# Editing a nanobody against a bacterial DUF5615 protein

The target is a bacterial DUF5615 domain-containing protein.

Target sequence: MKILLDTCINARVRTDLQTAGYDVVWSGDWPKDPGDEEILATAYRESRILVTLDKDFGELAILRGNPHCGILRLVNLSTKEQSIVCLRVLQLYGDELFSGAIVTAELDRVRIRPPENRA

Starting nanobody, with both chains numbered sequentially: DVQLVESGGGLVQAGGSLRLSCAASGFAISKYYVYWGRQAPGKGREWVSDIYHFGDAKYYASSVKGRFTISRDNAKNTLYLQMNNLKPEDTALYYCVKVSPGGSVSSSKVWGQGTQVTVSS

Predicted complex (target, then binder):
Amino acid sequence: MKILLDTCINARVRTDLQTAGYDVVWSGDWPKDPGDEEILATAYRESRILVTLDKDFGELAILRGNPHCGILRLVNLSTKEQSIVCLRVLQLYGDELFSGAIVTAELDRVRIRPPENRA
Amino acid sequence: DVQLVESGGGLVQAGGSLRLSCAASGFAISKYYVYWGRQAPGKGREWVSDIYHFGDAKYYASSVKGRFTISRDNAKNTLYLQMNNLKPEDTALYYCVKVSPGGSVSSSKVWGQGTQVTVSS
């Protein structure tokens, strides 16, 4: 499963996901932050689930209809907890995400918005 | 190949306790993400508990926190779930799942057959 981590995601998450066998790209490795629209477009183009802290990607997908291969938003997590919850959600709900679901996850709670009917 | 076998389920009265085991074979349980889930009749699958496999931090769904305790014995290649103060709403098929590396083939998760837990009031 292919993953794109947004710049605000801690670099430890990249390492932990790579160790778990995911194909991971982290936008924090890029020379410049190209902005949310380009990050989301890159995720779609490369068939990557996008992992972020930021609600703006959900707004791009839901309100503006930007195409995507799933969005995982992590909420109220420490840097250590980002790896734990990210791994948990990808492993529990990776099929739903890859089908275009939007998932919001806290340490002990997950909310799933299923894929749009247009998709 | 890779196999997960759950045991320890049964019928118990509310307030009782059970200890579930998930015996793993074909892989080292310490090197992969393995978790406890459950499925109540007529409901979707619910994540229950895991151990962060790069450490020993333990996590629980809010519905079981304070009542359930997960543990792992790497020498026996076994994951455990101690369930205390059981409630009728804990009635479910309890199972463990090994997740394949990379998740790009998440349909290739390895599932145990599960062990039934029934809590009578």

Every structure and effect described here comes from computational prediction, not from measurement.

## Candidate 1: G102F

What is the likely effect of G102F, in the binder's CDR3?

Prediction: Likely a large loss in binding.

The backbone of G102 hydrogen bonds to the backbone of target M1, A20 and G21. With phenylalanine, the binder cannot be placed reliably. Such a close approach probably depends on glycine's small size and flexibility. The starting design remains the running best.

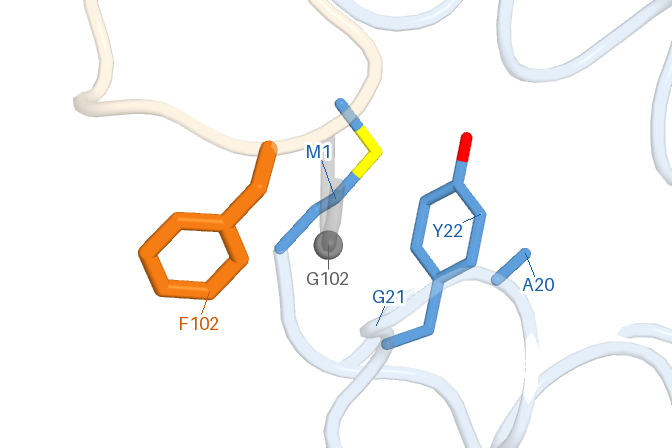
G102F near target M1, A20, G21 and Y22, with the old side chain gray, the new one orange and target residues blue. The close-ups each come from a single predicted structure, whose polar contacts are dashed; some don't hold up in repeat predictions, and the text doesn't count them.

## Candidate 2: Y52F

After Y52F in CDR2, does the binder hold the target more or less avidly?

Prediction: Less avidly, it seems.

Y52 hydrogen bonds to target D16 and rests against target S83 and I84. Phenylalanine lacks the hydroxyl, and no dependable binding arrangement emerges, which suggests that the hydrogen bond matters in this design. The edit is set aside.

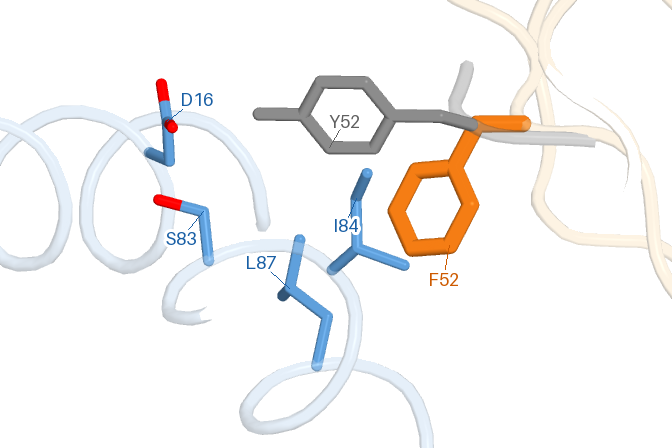
Y52F beside target D16, S83, I84 and L87.

## Candidate 3: G55D + S107T + K109G

Should G55D in CDR2, with S107T + K109G in CDR3, go into the affinity-maturation round?

Prediction: Yes; the combination seems to boost binding.

Neither G55 nor S107 has a lasting target contact, whereas D55 forms a salt bridge with target K80 and T107 grazes target D95. K109G gives up a hydrogen bond to the backbone of target Q91, while binder V105 gains one and binder S104 settles against Q91. Binder Y52 trades target D16 and S83 for L87.

The new charge pair and the CDR3 adjustment may both help, but their effects cannot be separated. All three edits enter the running best.

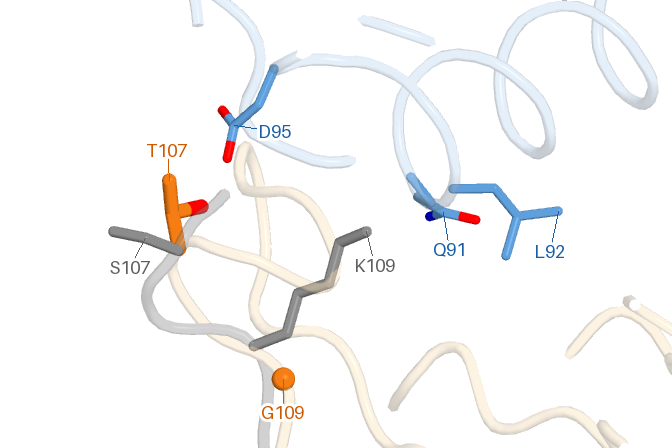
S107T + K109G near target Q91, L92 and D95.

## Candidate 4: Y52F + S106R

What should we expect from Y52F now, paired with S106R in CDR3?

Prediction: Likely a gain in binding.

F52 keeps tyrosine's contacts with target I84 and L87 and adds R88, while binder F54 also meets I84. S106 hydrogen bonds to target D95; the longer, positive arginine lies against it and forms a salt bridge with target E96.

Y52 has already lost its bond to target D16, so its hydroxyl may now be dispensable, and arginine plausibly suits the acidic patch. Neither edit is tested alone in this design, and both carry forward.

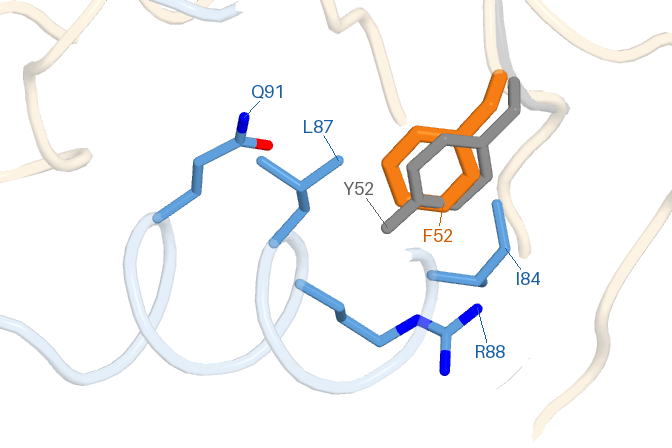
Y52F beside target I84, L87, R88 and Q91.

## Candidate 5: Y59W

Does Y59W, in CDR2, make the binder grip more or less avidly?

Prediction: Less avidly, it appears.

Tyrosine and tryptophan both lie against target I84, R88 and L107, so the contacts do not explain the loss. The larger ring finds no new partner, and the running best keeps Y59.

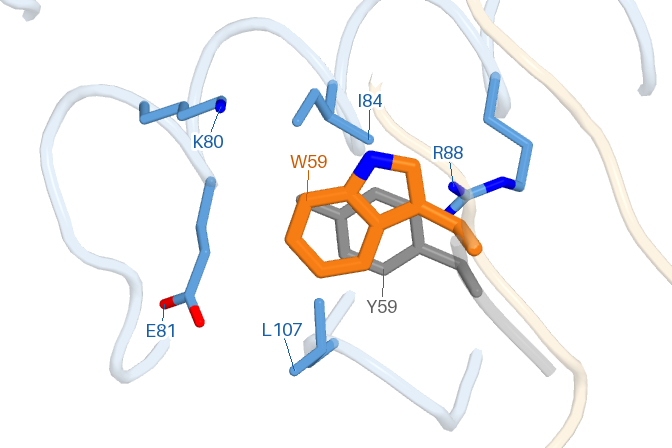
Y59W among target K80, E81, I84, R88 and L107.

## Candidate 6: V105P

Does V105P, in CDR3, belong in the maturation round?

Prediction: No; it seems to undermine binding.

V105 makes a main-chain hydrogen bond with target Q91 and leans on target L92. Proline touches both residues but loses the bond, and binder S104 loses contact with Q91. The likely cause is that proline has no backbone NH to donate. V105 stays.

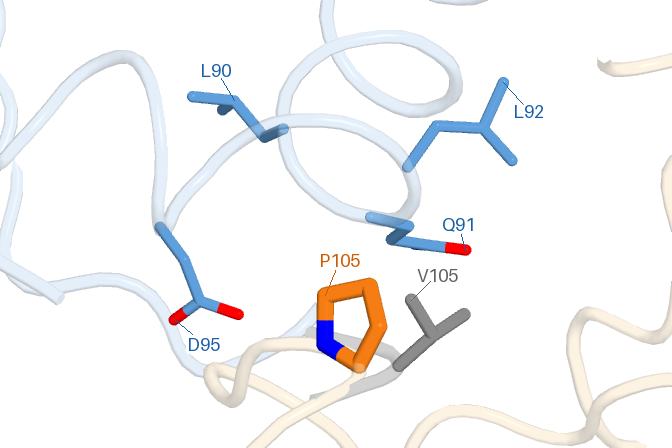
V105P beside target L90, Q91, L92 and D95.

## Candidate 7: Y59W + S104Y

What is the likely result of combining Y59W with S104Y in CDR3?

Prediction: Likely a large loss in binding.

W59 again keeps the same neighbours. S104 touches target M1 and Q91 and hydrogen bonds to target D95. Tyrosine spreads over these residues and target G94 but loses that bond, although binder R106 gains a salt bridge with D95.

The drop exceeds that of Y59W alone, suggesting that a small polar residue suits position 104 better than a broad ring. Neither edit is kept.

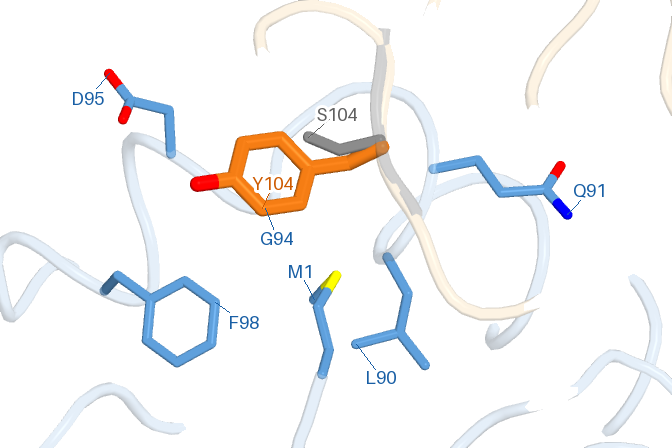
S104Y near target M1, Q91, G94 and D95.

## Candidate 8: F52G

After F52G removes this CDR2 side chain, is binding more or less avid?

Prediction: Apparently neither; binding looks about the same.

The ring's contacts with target I84, L87 and R88 disappear, as does the salt bridge from binder K65 to target D108. Meanwhile, binder H53 meets target L87 and binder F54 meets target D16, so neighbouring residues may compensate. The running best retains F52.

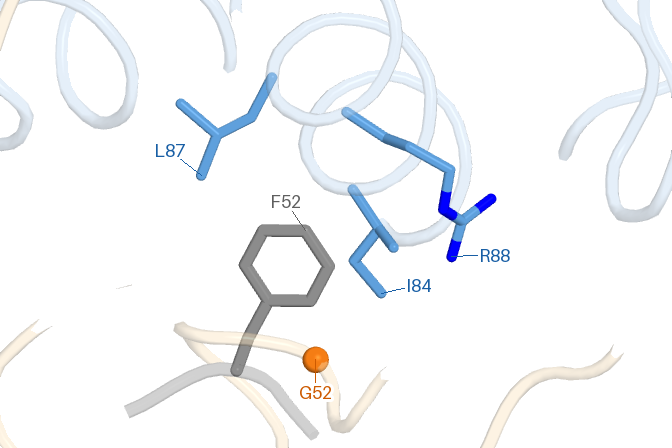
F52G opposite target I84, L87 and R88.

## Candidate 9: Y33H + P101E + S104N

Should Y33H in CDR1, with P101E + S104N in CDR3, advance to maturation?

Prediction: No; together they seem to undermine binding severely.

Beforehand, Y33 rests on target Q91, P101 brushes target A20 and G21, and S104 hydrogen bonds to target D95. The edited binder has no trustworthy placement, leaving no new contacts to compare. Losing proline's rigidity or serine's bond could disturb CDR3, but no single edit can be blamed. All are discarded.

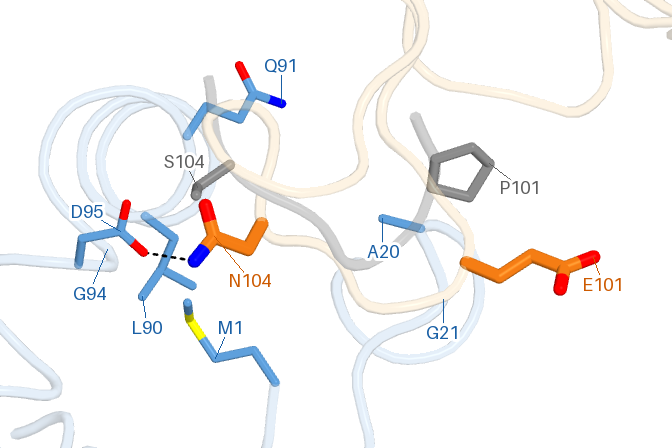
P101E + S104N near target M1, A20, G21, Q91 and D95.

## Candidate 10: R106K

What is R106K, in CDR3, likely to do?

Prediction: Likely no real change in binding.

Like arginine, lysine lies against target D95 and forms a salt bridge with target E96. A long, positively charged side chain appears sufficient here, whichever group carries the charge. R106 remains.

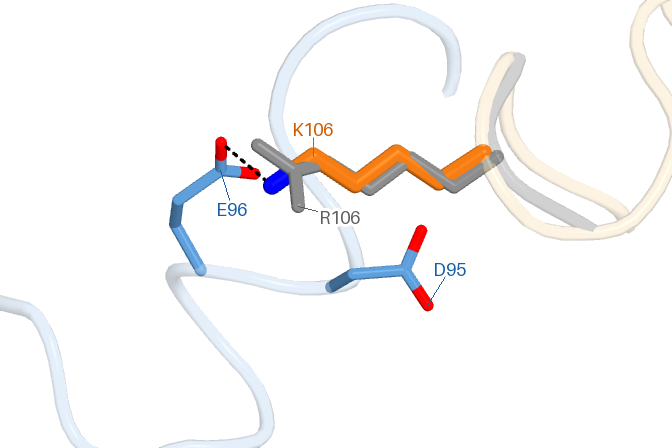
R106K beside target D95 and E96.

## Candidate 11: G102Y

With G102Y in CDR3, does the nanobody bind more or less avidly?

Prediction: Far less avidly, it seems.

Tyrosine touches target A20 and G21 but forfeits glycine's backbone hydrogen bonds to target M1 and A20. Binder G103 also loses its bond to target Y22, and binder F52 leaves target L87. New framework contacts, from W47 to target D108 and S62 to target R109, apparently cannot compensate.

As with phenylalanine, a ring probably keeps the loop's backbone from its partners. G102 stays.

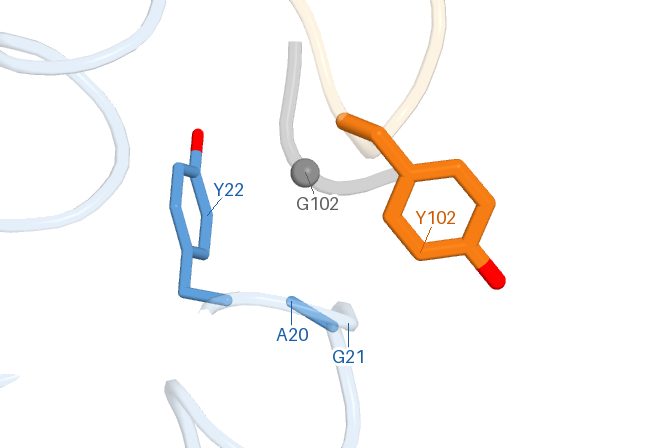
G102Y beside target A20, G21 and Y22.

## Candidate 12: Y33N

Should Y33N, in CDR1, join the affinity-maturation round?

Prediction: Yes; it seems to strengthen binding.

Y33 sits against target Q91, whereas asparagine only skims target L87 and Q91. Nearby, binder Y35 gains contact with target R88 and Q91, including a hydrogen bond to Q91, although binder F52 and F54 lose some packing.

The smaller residue may help indirectly, by making room for Y35 to engage the target helix. Y33N enters the running best.

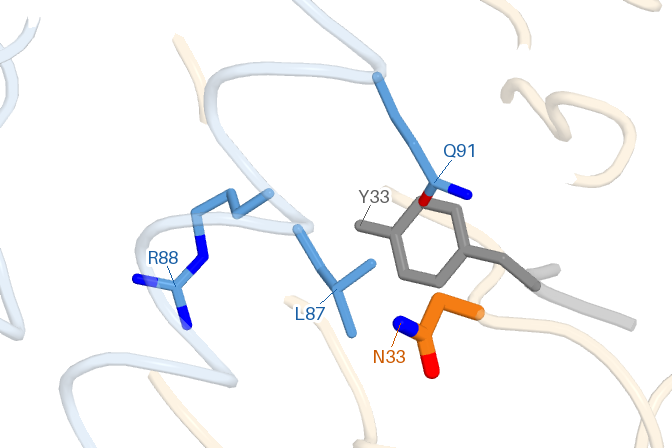
Y33N near target L87, R88 and Q91.

## Candidate 13: Y59Q + R106D

What is the probable effect of Y59Q + R106D, in CDR2 and CDR3?

Prediction: Likely a steep loss in binding.

In the running best, Y59 covers the hydrophobic target residues I84 and L107, and R106 now makes its salt bridge with target D95. After the edits, the model finds no convincing complex. Glutamine removes an aromatic surface and aspartate brings negative charge toward an acidic patch, so either or both could be responsible. Neither is adopted.

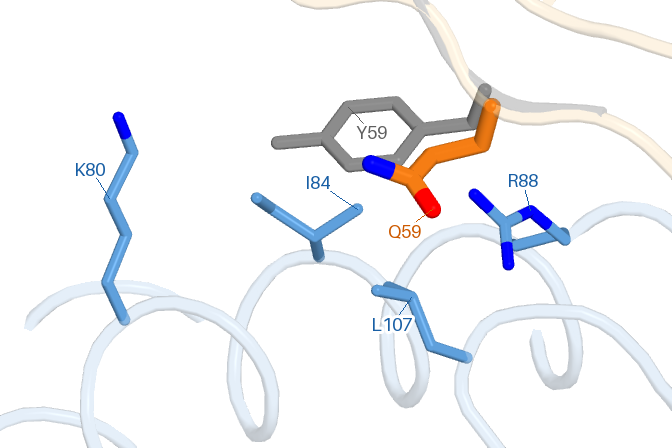
Y59Q laid onto the earlier design's pose, near target K80, I84, R88 and L107.

## Candidate 14: N33A

After N33A in CDR1, does the binder attach more or less avidly?

Prediction: Apparently neither; binding looks essentially unchanged.

Asparagine's light touch on target L87 and Q91 becomes alanine's light touch on Q91 alone. This supports the idea that Y33N helps by removing bulk, with little owed to the amide. The running best keeps N33.

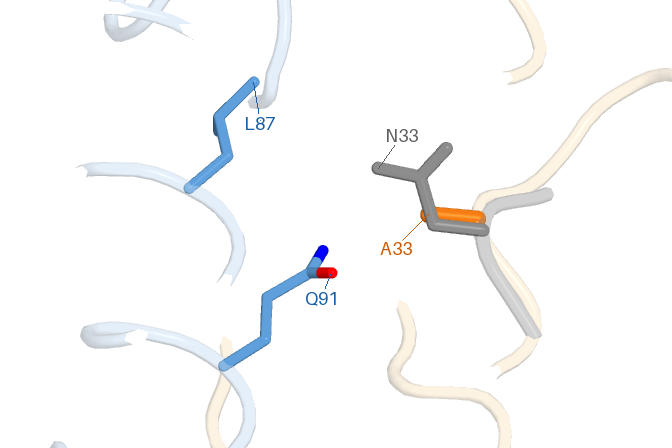
N33A near target L87 and Q91.

## Candidate 15: V99T

Is V99T, in CDR3, worth taking into maturation?

Prediction: No; it seems to weaken binding.

Both side chains touch target Q91, but threonine replaces a methyl group with a hydroxyl. Q91 gains hydrogen bonds to the backbone of binder S100 and G103 while losing its bond to binder Y35. Binder S104 also leaves target M1, and binder R106 loses a backbone hydrogen bond to target D95.

The added polarity may rearrange a network that already fits well. V99 stays.

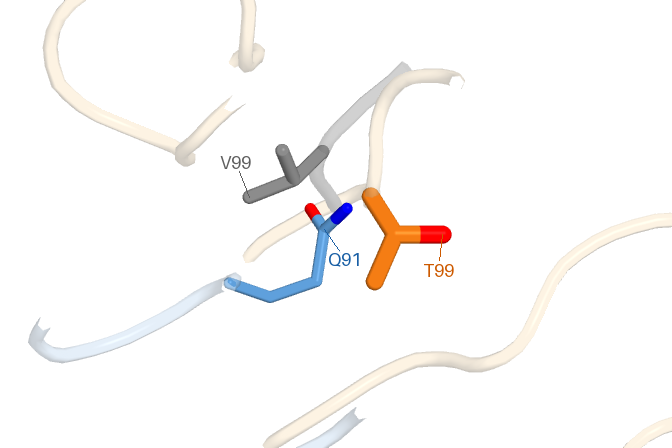
V99T beside target Q91.

## Candidate 16: F52L

Does F52L, in CDR2, leave binding more or less avid?

Prediction: Neither, apparently; binding looks much the same.

Phenylalanine reaches target I84 and L87, while leucine keeps only I84. Together with F52G, this suggests that the ring contributes little once the surrounding interface is established. F52 is retained.

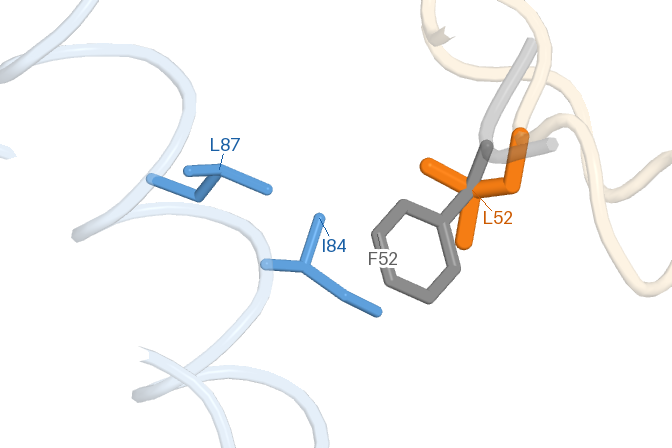
F52L beside target I84 and L87.

## Candidate 17: Y35F

After Y35F in CDR1, is the target held more or less avidly?

Prediction: Less avidly, it seems.

Phenylalanine preserves the ring's contacts with target R88, Q91 and L92 but cannot hydrogen bond to Q91. Because the packing partners are unchanged, the missing hydroxyl is the likely cause. Y35 stays.

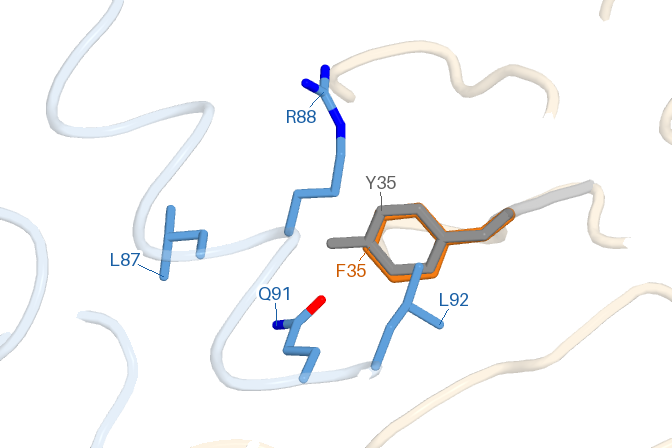
Y35F among target L87, R88, Q91 and L92.

## The resulting design

The overall best carries Y33N + Y52F + G55D + S106R + S107T + K109G. It is predicted to bind far better than the starting nanobody, and its interface is modelled with confidence.

Final sequence: DVQLVESGGGLVQAGGSLRLSCAASGFAISKYNVYWGRQAPGKGREWVSDIFHFDDAKYYASSVKGRFTISRDNAKNTLYLQMNNLKPEDTALYYCVKVSPGGSVRTSGVWGQGTQVTVSS

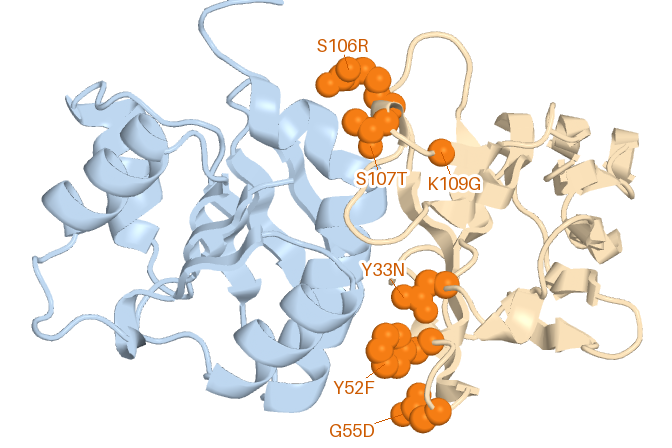
The whole final complex, with the target pale blue, the binder pale orange and side chains that differ from the start as orange spheres.

## What does this target want from a binder?

The predictions favor a binder organized around the target's helical R88, Q91 and L92. Binder position 35 does better with tyrosine, which offers both a ring and a hydrogen bond, and position 33 with a smaller residue such as asparagine or alanine. Valine is preferred to threonine at binder position 99, and to proline at 105, where the backbone bonds to the target.

In CDR3, they favor glycine at 102 for a close approach to target M1 and A20, and serine at 104 beside target D95. Arginine or lysine at binder position 106 suits the target's acidic D95 and E96. The evidence for serine and for positive charge comes partly from combined edits.

In CDR2, tyrosine at 59 suits target I84 and L107, while position 52 becomes tolerant once its bond to target D16 is gone. Binder D55 pairs with target K80, though its benefit is never isolated. Salt bridges from binder D50, K65 and R45 to target R88, D108 and E96, respectively, also appear in the final model, as does packing by binder W47, but no candidate tests these positions.

The predictions argue against aromatic residues at binder position 102 and tryptophan at 59, and more tentatively against bulk at 104 or negative charge at 106. On this surface, they favor preserving well-placed hydrogen bonds and matching charges over adding larger side chains.